# Designing a nanobody against an ABM domain protein

How do you grip a surface where nonpolar patches lie among charged side chains? This site, on an ABM domain-containing protein from the Terrabacteria group, combines a helical face, a proline-rich loop and a strand edge. A binder must cover the nonpolar parts without stranding polar groups away from water.

Target: MAIAIIADVPGQTKEGYEQTIRLLGDALKEAHGFIMHFSYPVEGGWHVVEVWESSRDAAEWFARHVHPNLPPDIKPERHVQELHTLIRR

Starting nanobody: EVQLVESGGGLVQPGGSLRLSCAASGFDIDDYLMSWVRQAPGKGLEWVSYIVPILDYINYADSVKGRFTISRDNSKNTLYLQMNSLRAEDTASYYCAREDLLRSSEIVWGQGTLVTVSS

In silico complex, binder last:
Amino acid sequence: MAIAIIADVPGQTKEGYEQTIRLLGDALKEAHGFIMHFSYPVEGGWHVVEVWESSRDAAEWFARHVHPNLPPDIKPERHVQELHTLIRR
Amino acid sequence: EVQLVESGGGLVQPGGSLRLSCAASGFDIDDYLMSWVRQAPGKGLEWVSYIVPILDYINYADSVKGRFTISRDNSKNTLYLQMNSLRAEDTASYYCAREDLLRSSEIVWGQGTLVTVSS
Repeated sequence: MAIAIIADVPGQTKEGYEQTIRLLGDALKEAHGFIMHFSYPVEGGWHVVEVWESSRDAAEWFARHVHPNLPPDIKPERHVQELHTLIRR
Repeated sequence: EVQLVESGGGLVQPGGSLRLSCAASGFDIDDYLMSWVRQAPGKGLEWVSYIVPILDYINYADSVKGRFTISRDNSKNTLYLQMNSLRAEDTASYYCAREDLLRSSEIVWGQGTLVTVSS
């Protein structure tokens, strides 16, 4: 089941976000089950949406690449939404 | 009741070894990301190692690779950290933690166990 992961990252800046993309963006494009990533600024932080072919594929990416780059006591606010419809180009 | 209880800390000389244990109750450790996190005196938290059993995946901080080994015993619902070749810089309180990898949720922490590496 394809999913969307919707993250609210309080305190994230344009510069911080862009540094993360420089670090991880190429690997993300090649990750198994990755579909799309988009983001935008919000008041006081950054909003990120990712779409994956399955929760297992997203979990594999997060365990290998995202988790080790976070402080141990910081959890981004994430919501996982199962997708009813996904239309790709 | 969800609970994590660490044990096995103590005083050890440089180059020595210790094995830490984290007994979990109220949940199955195979269902979560389980980690060891340490805090040196006056410093912030530093992750040490974690295991994600459903992915068959283990990772270590660069500072401990080759010296520390994370493991688990499902029959005892217990997480372990084998620490070898200990150095003074490994002196810290060591905490076991339970996390959900994808969703925001509470991190469950143990009480910690103190490891002191000193002559």

All structures and binding outcomes here come from computation, not from experiments. Numbering is sequential along each chain rather than by an antibody scheme. Each mutant is made from, and compared with, the best design so far, called the baseline. Mutations are always in the nanobody.

## CDR3 and CDR2 across the site

What does L102R do in CDR3?

Result: Predicted affinity is far lower. L102 rests against the target's helix residues S55, A58, A59 and F62, while the mutant has no reliable binding pose. This largely nonpolar patch probably cannot accommodate a long, charged side chain.

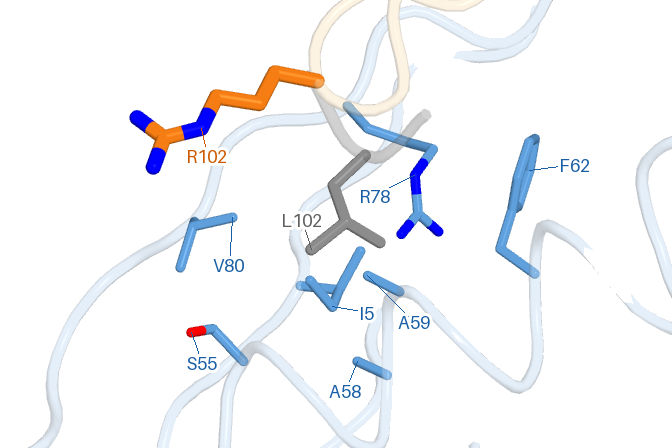
L102R near target A58, A59 and F62, with the old side chain gray, the new one orange and target residues blue. In every panel, a dashed line is a polar contact in that particular model; the text follows the consensus of the predictions, so the two can differ.

How does I58T/S105P, spanning CDR2 and CDR3, fare?

Result: The predicted effect is strongly negative. I58 has no consistent target contact and S105 only grazes target K75, so contacts do not explain why the pose becomes uncertain. Either mutation might disturb its loop's shape.

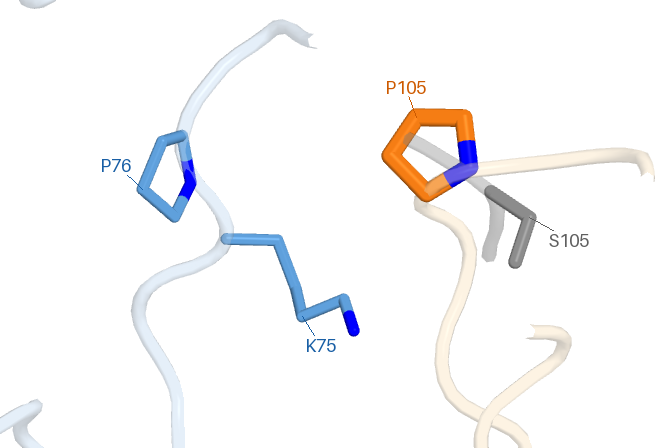
S105P overlaid on the baseline pose, near target K75 and P76.

What happens with Y57K in CDR2?

Result: Predicted affinity falls sharply, and no dependable pose emerges. Y57 lies against target A63 and R64. Lysine gives up the flat ring and brings a positive charge near an arginine, both plausible costs.

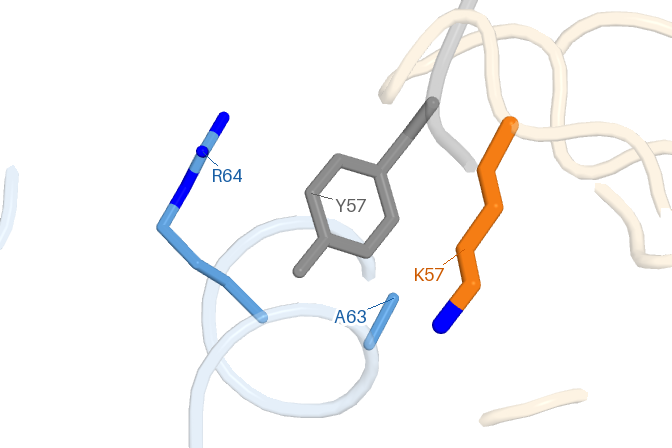
Y57K beside target A63 and R64.

What does I107W change in CDR3?

Result: The mutation has a large negative predicted effect. I107 touches target D73 and K75, whereas tryptophan meets P72 instead. The nanobody also loses contacts from L45 to target D73 and from S104 to E77, plus R103's hydrogen bond to the V80 backbone. The bulky ring seems to displace its neighbors.

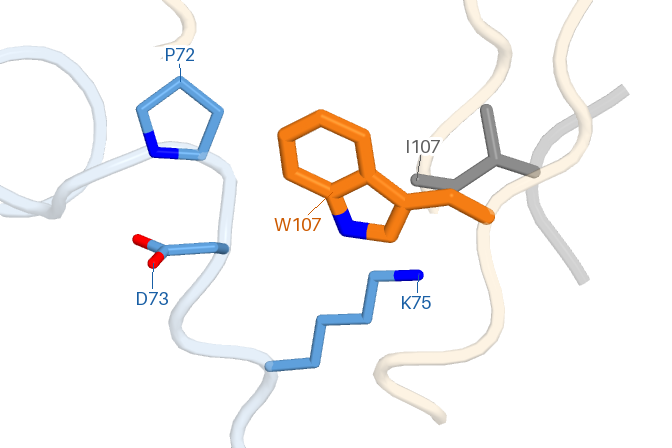
I107W near target P72, D73 and K75.

How does V52R/S105G compare?

Result: Predicted affinity is much lower, with no trustworthy pose. V52 only brushes target A63, as S105 does K75. Arginine might crowd the helix or glycine might loosen CDR3, but the pair cannot separate these explanations.

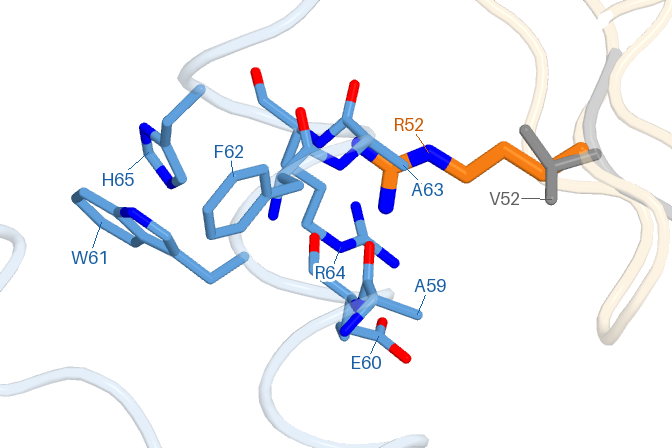
V52R overlaid on the baseline pose, near target A59, A63 and R64.

## Along the target's helix

What follows from I54P in CDR2?

Result: A steep drop in predicted affinity. I54 hydrogen-bonds to target R56 through its backbone, and the mutant cannot be placed with confidence. Proline restricts backbone geometry and may pull that bond out of alignment.

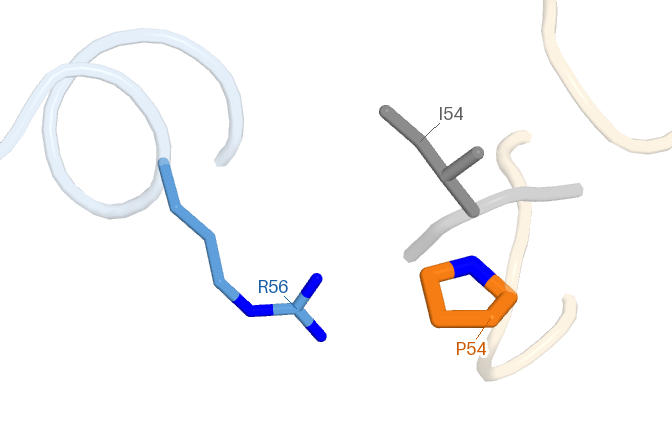
I54P beside target R56.

What is the effect of Y50N/L101D?

Result: The predicted effect is heavily negative, and the pose is unresolved. In CDR2, Y50 touches target H67 and hydrogen-bonds to the A63 backbone. In CDR3, L101 covers target A59, F62 and A63, and its backbone bonds to R78. Both replacements are smaller and more polar, so either could weaken the packing.

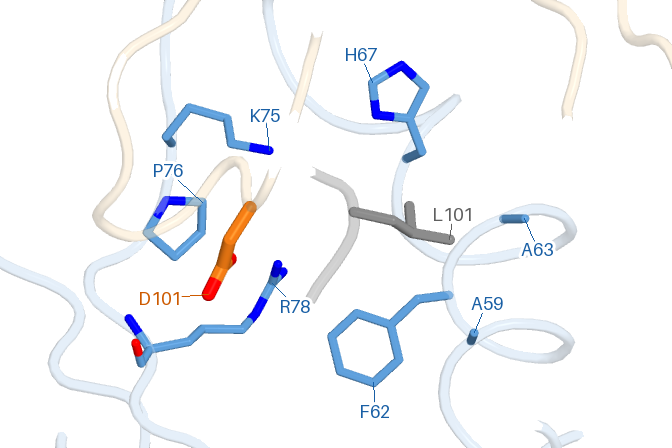
L101D overlaid on the baseline pose, near target A59, F62 and A63.

How does Y57N/I107T perform?

Result: Predicted affinity is far lower, with no convincing pose. Y57's ring is removed from target A63 and R64, and I107's hydrocarbon from D73 and K75. Shorter polar side chains probably cover less surface, though each one's share is unknown.

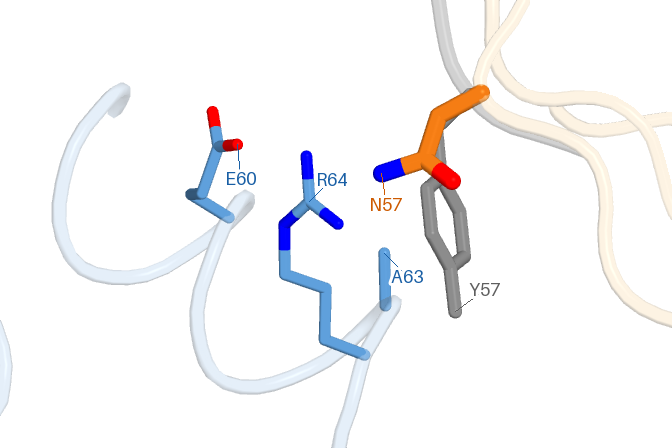
Y57N overlaid on the baseline pose, near target E60, A63 and R64.

What about L55F/L102T?

Result: The pair is strongly negative for predicted affinity and leaves the pose uncertain. CDR2's L55 leans on target R56 and A59, next to L102's patch. Phenylalanine may be too bulky, or threonine too short and polar to cover target F62.

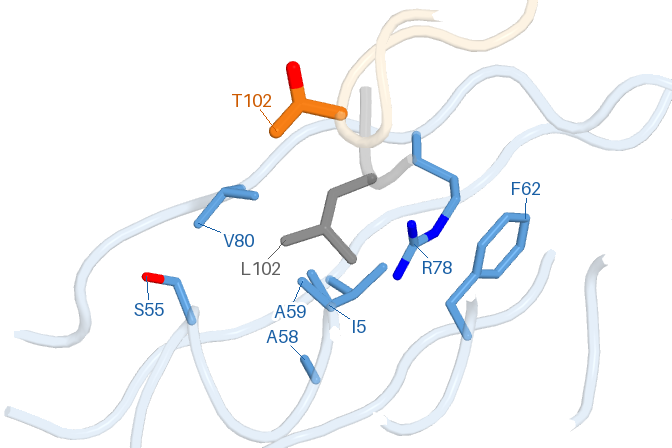
L102T near target A58, A59 and F62.

What does I54E/D100E do?

Result: Predicted affinity is higher, and this mutant becomes the baseline. E54 keeps the backbone bond to target R56. In CDR3, E100 has no consistent contact where D100's backbone bonded to target K75, and R103 loses its bond to the V80 backbone. The contacts do not explain the gain. A negative charge near R56 might help, but neither mutation is tested alone.

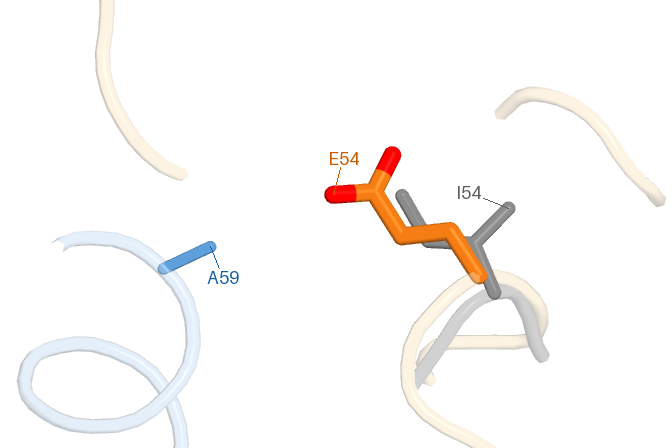
I54E near target A59.

What happens with L102Y?

Result: Predicted affinity drops greatly. In this baseline, L102 contacts target I5, A58, A59 and F62, while tyrosine reaches only S55 and A59. The nanobody's L55, Y57 and L101 also lose contact with A59, A63 and F62, respectively. As with arginine, a larger side chain with a polar tip appears to fit poorly.

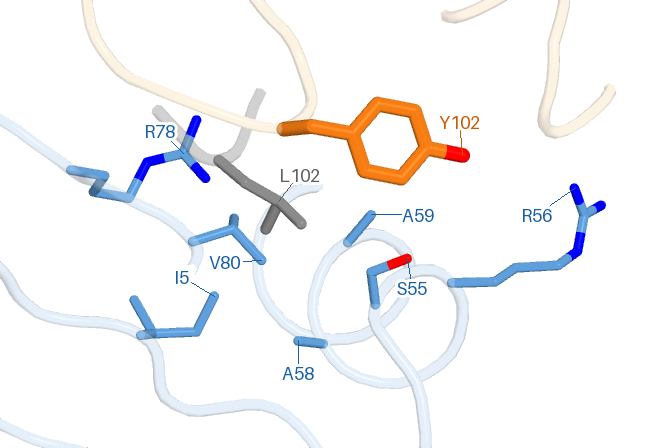
L102Y near target I5, S55, A58 and A59.

What does L101D do on its own?

Result: Its predicted effect is severely negative, with no reliable pose. L101 now spans target A59, F62, A63 and H67, and burying a carboxylate there is probably costly. This mutation could account for the Y50N/L101D outcome, without showing that Y50N is harmless.

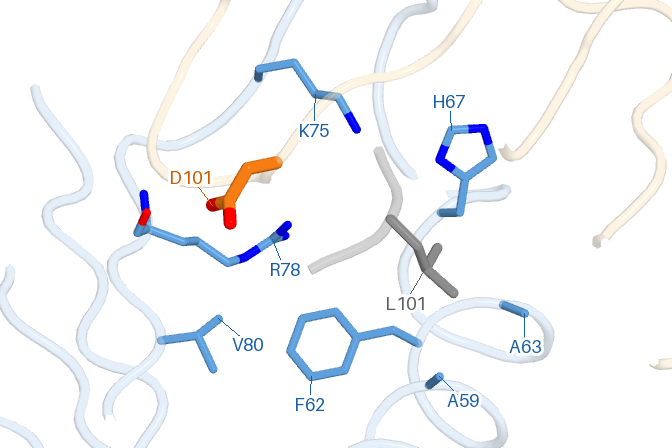
L101D overlaid on the baseline pose, near target F62, A63 and H67.

## Around target H67 and the helix flank

How does L33I/Y50S fare?

Result: Predicted affinity is much lower, and the mutant lacks a settled pose. CDR1's L33 and CDR2's Y50 both touch target H67. Serine is probably too short to replace tyrosine's packing or its bond to the target A63 backbone, but L33I may contribute too.

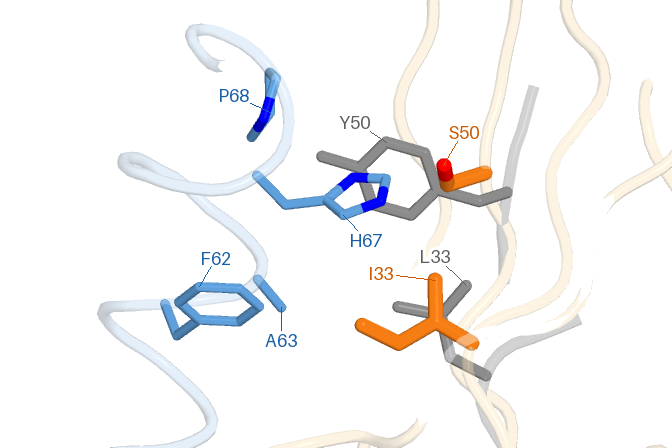
Y50S and L33I near target A63, H67 and P68.

And L33I alone?

Result: The predicted effect is negative, though less so than for the pair. Isoleucine does not maintain leucine's contact with target H67, perhaps because it branches closer to the backbone. The comparison suggests that Y50S adds a cost of its own.

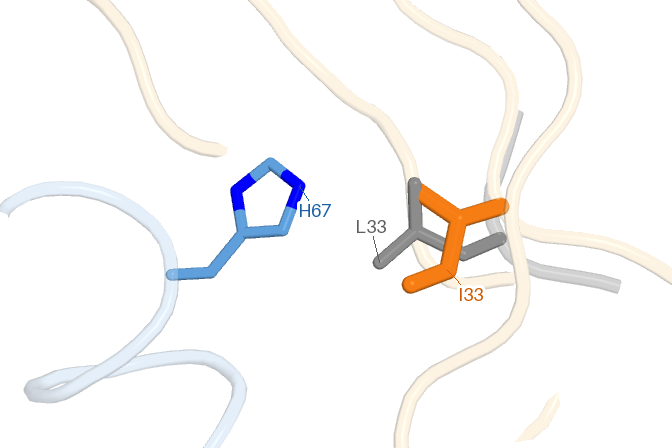
L33I beside target H67.

What does the same swap do as L55I?

Result: Predicted affinity rises, and L55I joins the baseline. Both side chains touch target R56, A59 and E60, and the nanobody's L102 loses its contact with A59. No new contact accounts for the gain, though isoleucine's shape may suit this spot better.

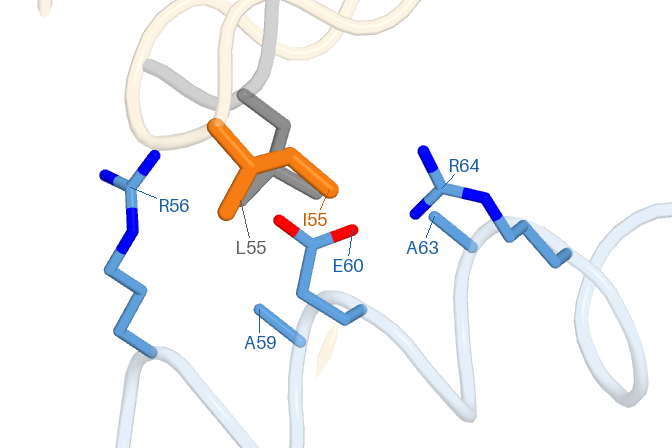
L55I against target R56, A59 and E60.

What follows from E99R in CDR3?

Result: The predicted effect is positive, so E99R is carried forward. E99 only skims target H67 and P72, whereas arginine lies against H67 and hydrogen-bonds to the I74 backbone. Its length and hydrogen-bond donors probably let it bridge helix and loop. L102 gains a backbone bond to target R78, and framework W109 picks up target P72 as W47 lets go of it.

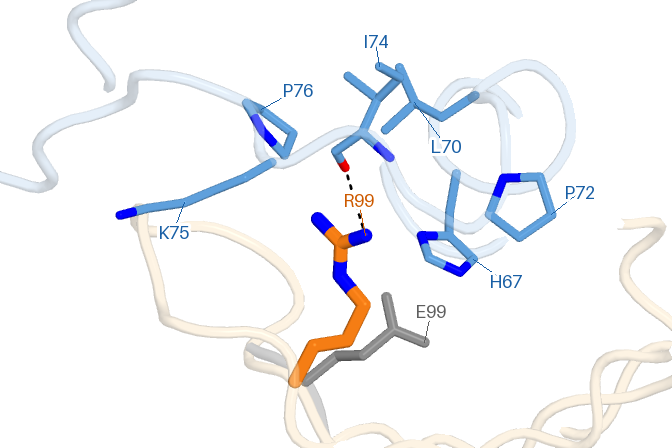
E99R near target H67, P72 and I74.

## The rim of the interface

How does I55L/I107S compare?

Result: Predicted affinity is far lower, with no credible pose. I55 contacts target R56, A59 and E60, and I107 contacts D73. Earlier baselines hold a pose with L55, which casts suspicion on the small, polar serine, although I107S is not tested alone.

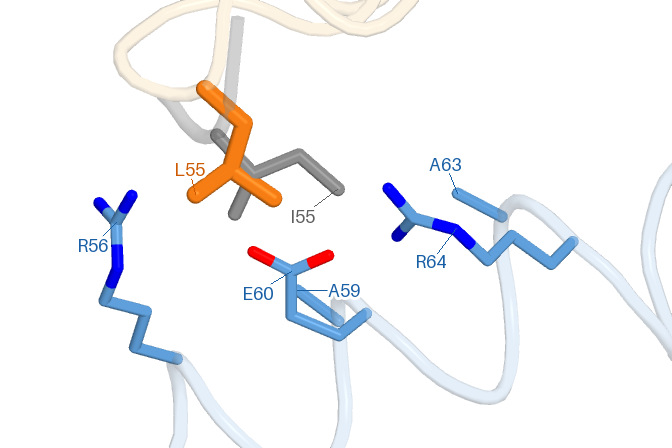
I55L overlaid on the baseline pose, near target R56, A59 and E60.

What does L33E/R103H do?

Result: The predicted effect is large and negative. E33 keeps contact with target H67 and adds a hydrogen bond to it, but the nanobody's R99 loses H67. In CDR3, H103 touches target H79 where R103 touched V80. New contacts also form from L102 to target A59 and from S104 to E77 and R78. Additional contacts need not mean higher predicted affinity, and either mutation could be responsible.

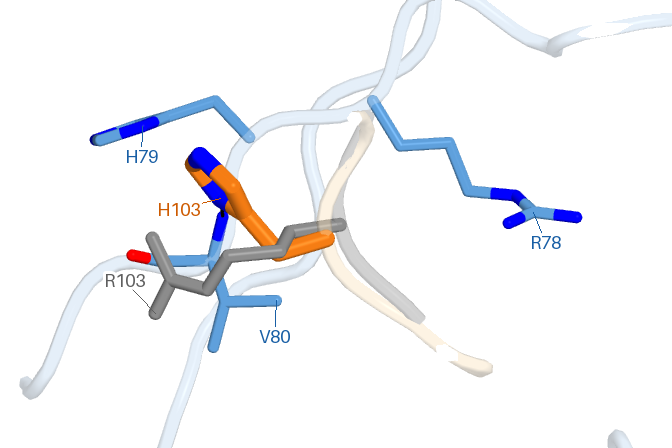
R103H near target R78, H79 and V80.

## What this target wants

The best design carries I54E, L55I, E99R and D100E. Its predicted affinity is far higher than the starting nanobody's, and its interface is modelled with confidence.

Final nanobody: EVQLVESGGGLVQPGGSLRLSCAASGFDIDDYLMSWVRQAPGKGLEWVSYIVPEIDYINYADSVKGRFTISRDNSKNTLYLQMNSLRAEDTASYYCARRELLRSSEIVWGQGTLVTVSS

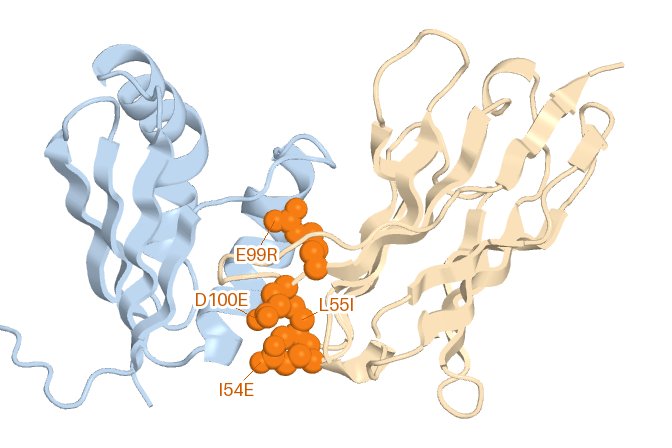
The final complex, with the target pale blue, the nanobody pale orange and side chains that differ from the start as orange spheres.

The predictions favor leucines at nanobody positions 101 and 102, covering the nonpolar patch around target F62. Along the helix, they favor isoleucine at 55 and tyrosine at 57, with E54's backbone bonded to target R56. E54 and E100 are supported only as a pair. Around target H67, they favor leucine at 33, tyrosine at 50 and an arginine at 99 that reaches the I74 backbone.

The nanobody's I107 and framework residues V37, L45, W47 and W109 cover the target's P68, P72 and D73, while S104 hydrogen-bonds to the backbone of target P76 and R78. The framework contacts and S104 are untested by mutation.

The predictions argue against charge at 101 or 102, bulky rings at 102 or 107, proline at 54, lysine at 57 and isoleucine at 33. Small polar replacements at 50, 57, 102 and 107 also look unfavorable, though that evidence comes only from paired mutations.